An arginine on one helix of our target lies against both a tryptophan and a phenylalanine of the binder, and also hydrogen-bonds to its backbone. The target is a PA2169 family four-helix-bundle protein from an unclassified Erythrobacter, and the binder is a nanobody.

Here is the target: MTTVDLIKNLTQTTYDSVEGYRLAAEKSDNPTLERAFARRAGDRAEILNRLNSAIQSRGEAPVTAASTQGKAHQFFLTLTEALGDSNEAAIKRVEEGEEYLAEQFRDALKREDLDKDTRMLIETAYRDVREGERFSDMLEQHYA

And here is the starting nanobody: EVQLVESGGGLVQAGGSLRLSCVASGITKGLWNTAWYRQPPGNERDWVATIIFDVTYYADSVKGRFTVSRDNAKNTLYLQMNSLEPEDTATYYCWDNYRKIWGQGTLVTVSS

This is the structural model for those sequences.
């Protein structure tokens, strides 16, 4: 797996979370929950920007569309369906998606063949991704 | 129904500028993942620029000359095109990537 392919894979999951949270915000009937999801989508989009900038600097097109299958799609792009069922179902989907995203970053950082710039990019993005794991905890404490 | 309507196209001399607009109707919560594409005469539709929230991305051929922006109070996407070249001649289309909707297009002709 090339360095740019690795970055693109991380970026795809990141994009799916942005779209998932944006859609959840749009479909939420609860104003407080709507704002939480919208804020999450915006914050995650900043991470997306850094990853996409790195992709473009390597001569490749940025990731700007959702995946059509796989775990990222399953967890993030079905969040609105879970929200329609219950707040608890949505919180579980957020927890699953955020754990999956963080795991992908941790696994990428285990590689010994990353150059310095790529490692720094992934480490910096991972720091911000870790705040997402706390998002599911916060939702559970306030909306479960 | 959601609709996108482009405007602002026309004939301009090389080196000139144009500003395209894309007005969205029938939406709630605003635009967030939108793009401009262009189709030169007799060619395929090419990506030009994307804006996701406040973050912009550009094709290499237009970087530094074109600026995409959005005004969500007006549900309008903009493309500011500067230093136009004859190769920029195309029909320009607005695209909502989240809703999968194209606009009708607006023709830009750049003369030498």
């Amino acid at each position: 797996m090339t360095t740019v392919d690795l970055i693109k894979n991380l970026t795809q999951t990141t994009y799916d979370s942005v779209e998932g949270y944006r859609l959840a915000a749009e479909k939420s009937d609860n104003p407080t929950l709507e704002r939480a999801f919208a804020r999450r989508a915006g914050d995650r989009a900043e991470i997306l920007n850094r990853l996409n900038s790195a992709i473009q600097s390597r001569g490749e097109a940025p990731v700007t569309a959702a995946s059509t299958q796989g775990k990222a799609h399953q967890f993030f792009l079905t969040l609105t369906e879970a929200l329609g069922d219950s707040n608890e179902a949505a919180i579980k989907r957020v927890e699953e998606g955020e754990e999956y995203l963080a795991e992908q970053f941790r696994d990428a950082l285990k590689r010994e063949d990353l150059d310095k710039d790529t490692r720094m990019l992934i480490e910096t993005a991972y720091r911000d991704v870790r705040e997402g794991e706390r998002f599911s905890d916060m939702l559970e404490q306030h909306y479960a | 129904e959601v609709q996108l309507v482009e405007s602002g196209g026309g004939l301009v001399q090389a080196g000139g500028s144009l500003r395209l607009s894309c007005v969205a109707s029938g939406i709630t919560k605003g635009l967030w993942n939108t793009a401009w594409y262009r189709q030169p005469p007799g060619n395929e539709r090419d990506w030009v620029a994307t804006i996701i929230f406040d973050v912009t991305y550009y094709a290499d051929s237009v970087k530094g000359r074109f600026t995409v922006s959005r005004d969500n109070a007006k549900n309008t996407l903009y493309l500011q095109m500067n230093s136009l070249e004859p190769e920029d001649t195309a029909t320009y289309y607005c695209w909502d990537n989240y809703r999968k909707i194209w606009g009708q297009g607006t023709l830009v002709t750049v003369s030498s």

Every structure I describe, and everything I call an effect on binding, is a computational prediction rather than a measurement. Numbering runs sequentially along each chain, without an antibody scheme.

That arginine is Arg22, and the target's Glu19 and Glu26 flank it. The site continues across a second helix, bearing Asn49 and Gln56, to a loop containing Pro62 and Thr64. Each mutant is built on the running best and compared with it.

## Trp32Phe

Trp32Phe is expected to weaken binding greatly. In CDR1, the tryptophan rests against the target's Val18, Glu19 and Arg22, whereas with phenylalanine the nanobody cannot be placed reliably. The smaller ring probably cannot cover that stretch of helix, so we keep tryptophan.

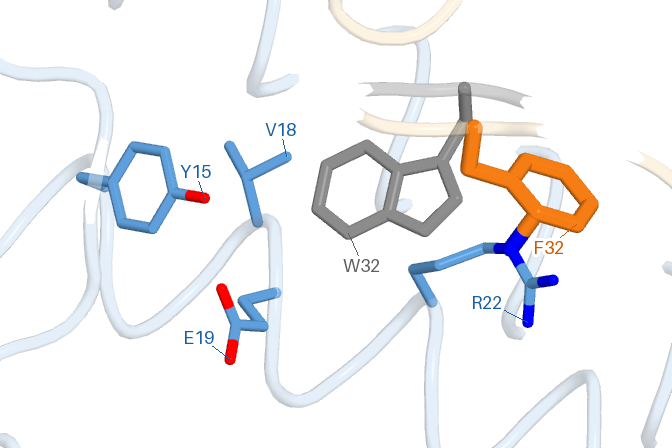
Trp32Phe, with the old side chain gray, the new one orange, and target residues Tyr15, Val18, Glu19 and Arg22 blue. The close-ups each come from a single predicted structure, whose polar contacts are dashed; the discussion ignores those that don't recur across predictions.

## Tyr57Leu

With Tyr57Leu, predicted affinity falls sharply. This CDR2 tyrosine lies against the target's Asn52 and Pro62, and the mutant has no dependable binding geometry. Aromatic rings stack well on proline, which a branched leucine may struggle to imitate.

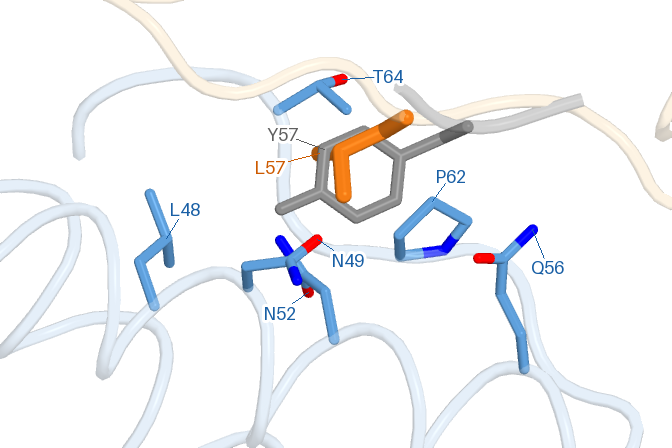
Tyr57Leu among target residues including Asn49, Asn52, Gln56 and Pro62.

## Tyr57Phe

There is reason to expect that Tyr57Phe makes binding much weaker. The ring that meets the target's Asn52 and Pro62 is retained, yet no convincing complex emerges. That suggests the hydroxyl matters, although the starting contacts show no partner for it. Tyrosine stays.

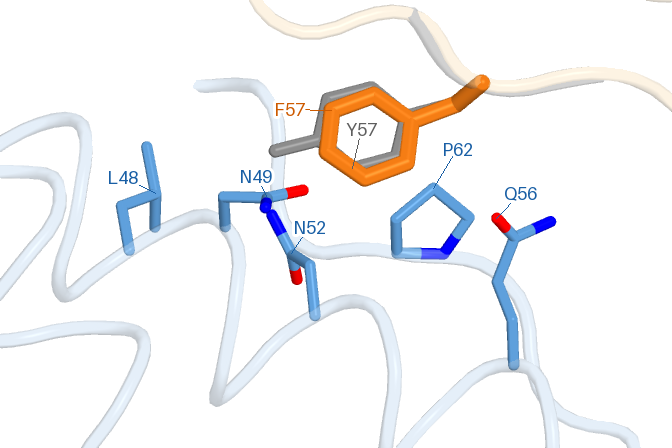
Tyr57Phe laid onto the earlier pose, near the target's Asn49, Asn52 and Pro62.

## Phe53Asn

Against the running best, Phe53Asn is predicted to bind about equally. The CDR2 phenylalanine covers the target's Val18, Arg22, Ala41 and Ala45, while asparagine only grazes Gly42 and Ala45. Apparently a residue can look well packed and still be replaceable. With nothing gained, we keep phenylalanine.

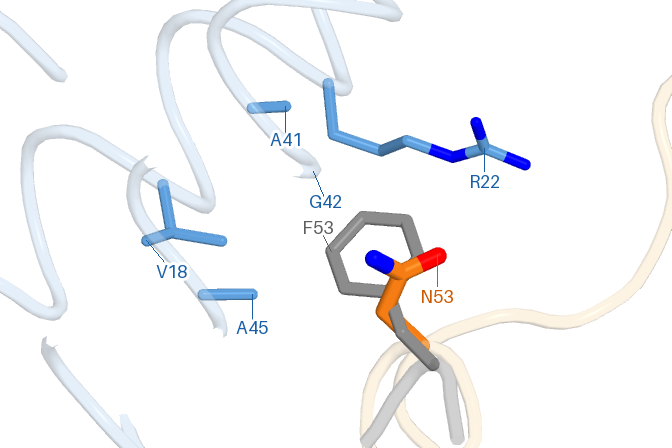
Phe53Asn beside the target's Val18, Arg22, Ala41, Gly42 and Ala45.

## Phe53Lys

Introduced into this binder, Phe53Lys is a major setback for predicted binding. The ring's seat between the helices gives way to an uncertain placement of the whole nanobody. Since asparagine is tolerated, I suspect the trouble is a long, positive side chain beside the target's Arg22.

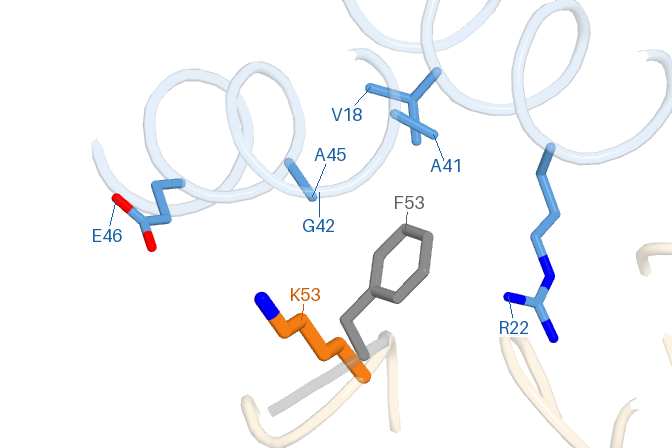
Phe53Lys with target residues including Val18, Arg22, Ala45 and Glu46.

## Val55Asn

The Val55Asn substitution seems to help predicted binding. In CDR2, valine simply leans on the target's Asn49; asparagine keeps that contact and adds a hydrogen bond, plausibly because two amides make good partners. The binder's Tyr57 now hydrogen-bonds to Asn49 too, while its Phe53 loses contact with the target's Arg22. This mutant becomes the running best.

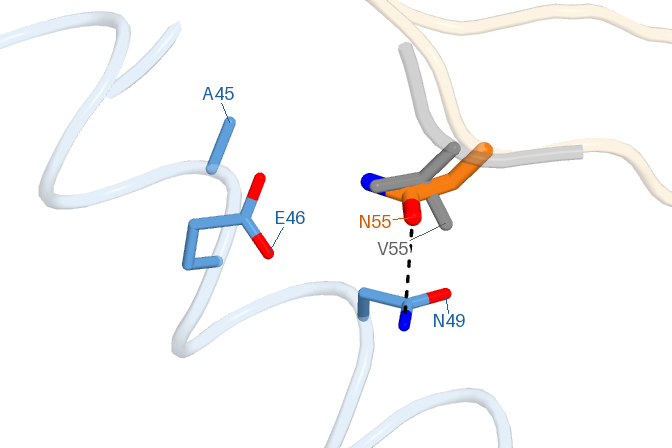
Val55Asn facing the target's Ala45, Glu46 and Asn49.

## Asn33Val

Asn33Val is expected to weaken binding severely. This CDR1 asparagine hydrogen-bonds to the target's Tyr15 and the backbone of Thr64, bridging helix and loop. Valine's side chain can make neither bond, which may be why the mutant finds no settled position.

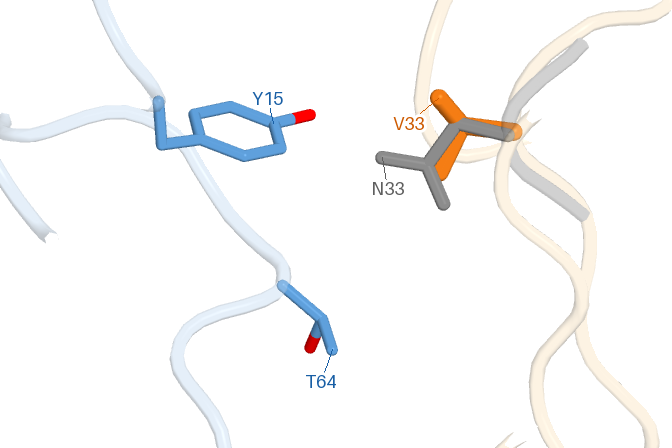
Asn33Val superimposed on the earlier pose, with the target's Tyr15 and Thr64.

## Asn33Asp

With Asn33Asp, computed affinity drops steeply. Aspartate has nearly the shape of the asparagine that bridges the target's Tyr15 and Thr64, but gives no trustworthy complex. Its side chain cannot donate a hydrogen bond and carries a charge, so shape alone appears insufficient. Asparagine stays.

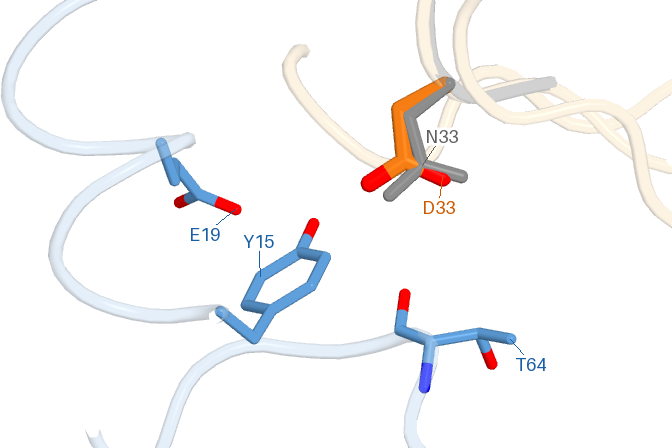
Asn33Asp laid onto the earlier pose, with the target's Tyr15, Glu19 and Thr64.

## Arg99Tyr

There is reason to expect that Arg99Tyr makes binding stronger. This CDR3 arginine forms a salt bridge with the target's Glu26 in the starting design, but only brushes it in the running best. Tyrosine's contact is just as faint, so the contacts do not explain the gain. We carry forward Val55Asn + Arg99Tyr.

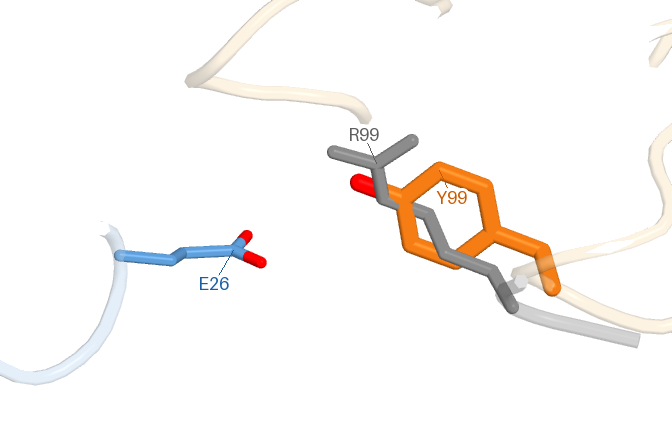
Arg99Tyr next to the target's Glu26.

## Tyr98Phe

Compared with the running best, Tyr98Phe is predicted to bind better. The CDR3 tyrosine sits against the target's Leu23 and Glu26, hydrogen-bonding to the latter. Phenylalanine gives up that bond, keeps the packing and also meets Glu19. Perhaps the hydroxyl's bond does not repay the cost of taking it out of water. This substitution joins the running best.

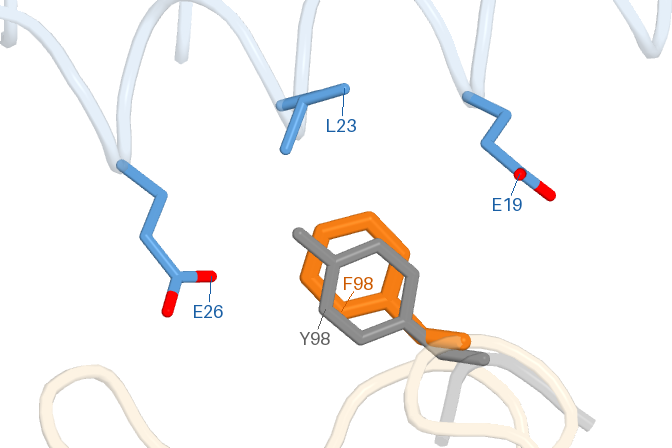
Tyr98Phe against the target's Glu19, Leu23 and Glu26.

## Lys29Ser

In this binder, Lys29Ser is a setback for modelled binding. Serine preserves this CDR1 position's backbone hydrogen bond to the target's Arg22 and its contact with Glu26, but loses the salt bridge to Glu34. The binder's Phe98 gains a contact with Arg22, apparently too little to replace the charge pair. We keep lysine.

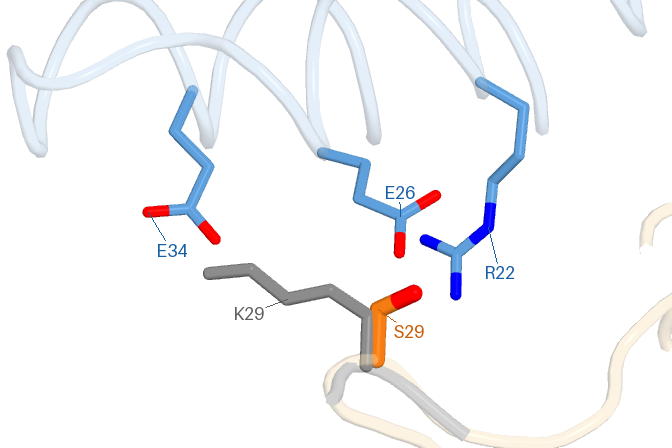
Lys29Ser with the target's Arg22, Glu26 and Glu34.

## Asn55Val

The Asn55Val reversal seems to hurt predicted binding badly. Valine still touches the target's Asn49, but the hydrogen bond disappears. We have now seen this exchange in both directions, with different CDR3 sequences, and both comparisons point to the value of that bond.

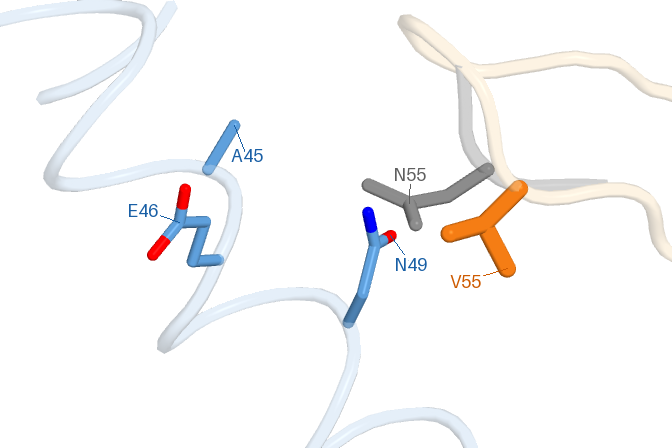
Asn55Val beside the target's Ala45, Glu46 and Asn49.

## Tyr57Glu

Tyr57Glu is expected to weaken binding greatly. By now the tyrosine hydrogen-bonds to the target's Asn49 and lies against Asn52, Gln56 and Pro62. With glutamate, the arrangement of the complex becomes uncertain. A carboxylate can accept hydrogen bonds, but presumably cannot stand in for a ring bearing a hydroxyl.

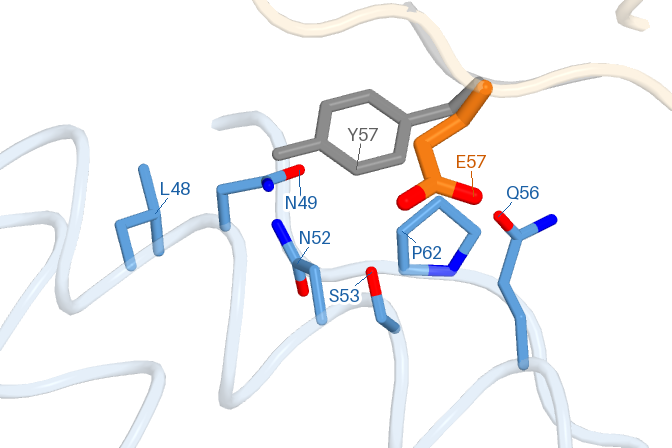
Tyr57Glu overlaid on the earlier pose, near the target's Asn49, Asn52, Gln56 and Pro62.

## Asn33Lys

With Asn33Lys, predicted affinity is far worse. Where asparagine links the target's Tyr15 and Thr64, lysine yields no reliable fit. It can donate hydrogen bonds, but it is long and charged. Taken with valine and aspartate, this suggests a need for a short, neutral amide.

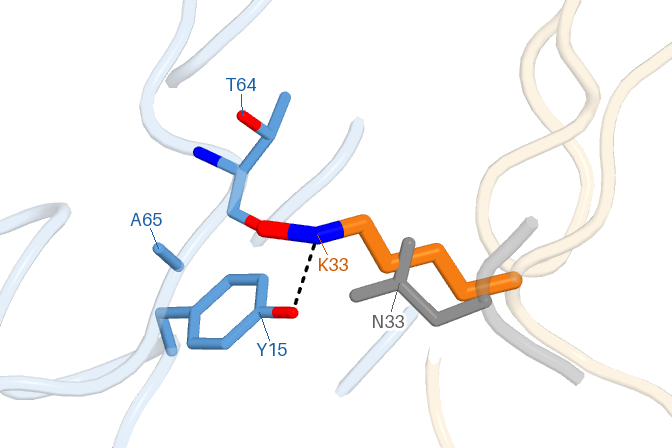
Asn33Lys with the target's Tyr15, Thr64 and Ala65.

## Gly30Thr

We can expect Gly30Thr to make binding neither appreciably stronger nor weaker. Both residues hydrogen-bond to the target's Arg22 through the CDR1 backbone, which may explain the tolerance. The binder's Lys29 loses its own backbone bond to that arginine, at no evident net cost. Glycine stays.

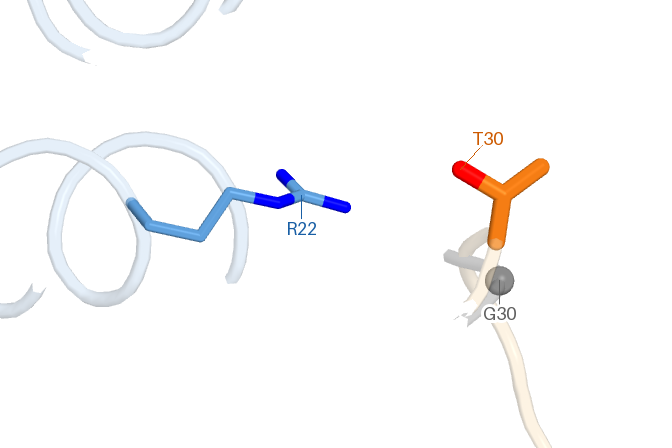
Gly30Thr beside the target's Arg22.

## Thr28Lys

Set against the running best, Thr28Lys comes out roughly equivalent in predicted binding. Either CDR1 residue only skims the target's Glu26, although the binder's Lys29 gains packing against the target's Glu34. A positive charge near a glutamate does not guarantee a salt bridge, and we keep threonine.

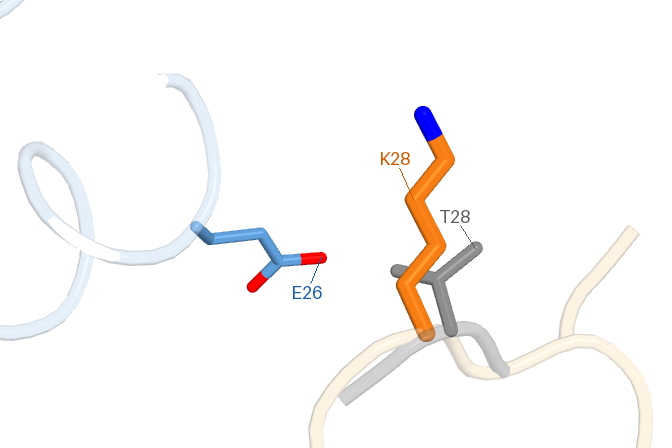
Thr28Lys near the target's Glu26.

## Tyr57Lys

Introduced here, Tyr57Lys is a large setback for computed binding. Tyrosine's bond to the target's Asn49 and its packing against Asn52, Gln56 and Pro62 give way to a poorly defined complex. As with leucine, phenylalanine and glutamate, the likely problem is that ring and hydroxyl are needed together.

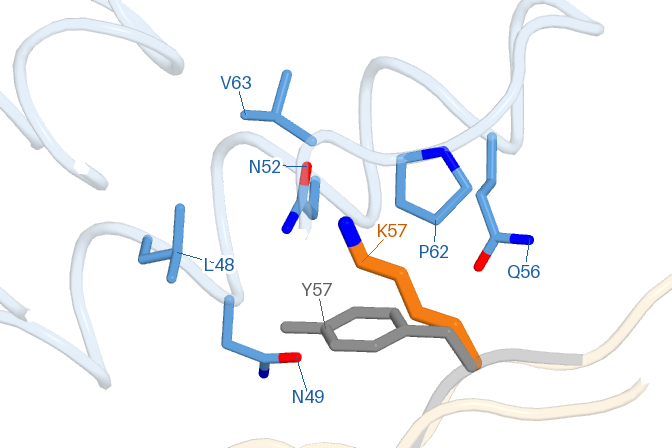
Tyr57Lys laid onto the earlier pose, near the target's Asn49, Asn52, Gln56 and Pro62.

## What this target wants

The best design overall is Val55Asn + Tyr98Phe + Arg99Tyr. It is predicted to bind far better than the start, with moderate confidence in the modelled interface.

Here is its sequence: EVQLVESGGGLVQAGGSLRLSCVASGITKGLWNTAWYRQPPGNERDWVATIIFDNTYYADSVKGRFTVSRDNAKNTLYLQMNSLEPEDTATYYCWDNFYKIWGQGTLVTVSS

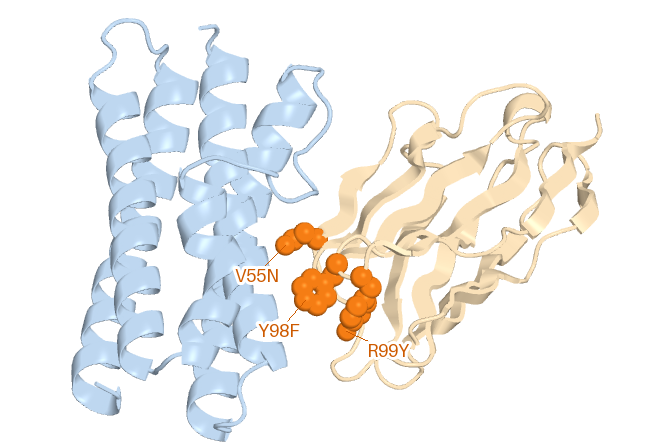
The final complex, with the target pale blue, the binder pale orange, and the side chains of Val55Asn + Tyr98Phe + Arg99Tyr as orange spheres.

The predictions favor an interface carried by the binder's Trp32, Asn33, Asn55 and Tyr57. Position 32 wants a broad aromatic over the target's Val18, Glu19 and Arg22. Positions 33 and 55 want neutral amides, the first for the target's Tyr15 and Thr64 backbone, the second for its Asn49. Position 57 wants a ring against the target's Pro62 and a hydroxyl within reach of Asn49.

Along the target's acidic edge, the predictions favor lysine at binder position 29 to pair with Glu34, and phenylalanine at 98 to cover Leu23 and its neighboring glutamates. They also prefer tyrosine at 99, which hydrogen-bonds to the target's Glu26 in the final model, although that bond is absent when the substitution first appears.

Binder positions 28, 30 and 53 each tolerate a substitution without benefiting from it. What the predictions advise against is shrinking Trp32, replacing Asn33 or Tyr57 even with close relatives, giving up the hydrogen bond at 55 or the salt bridge at 29, and putting lysine at 53, beside the target's Arg22.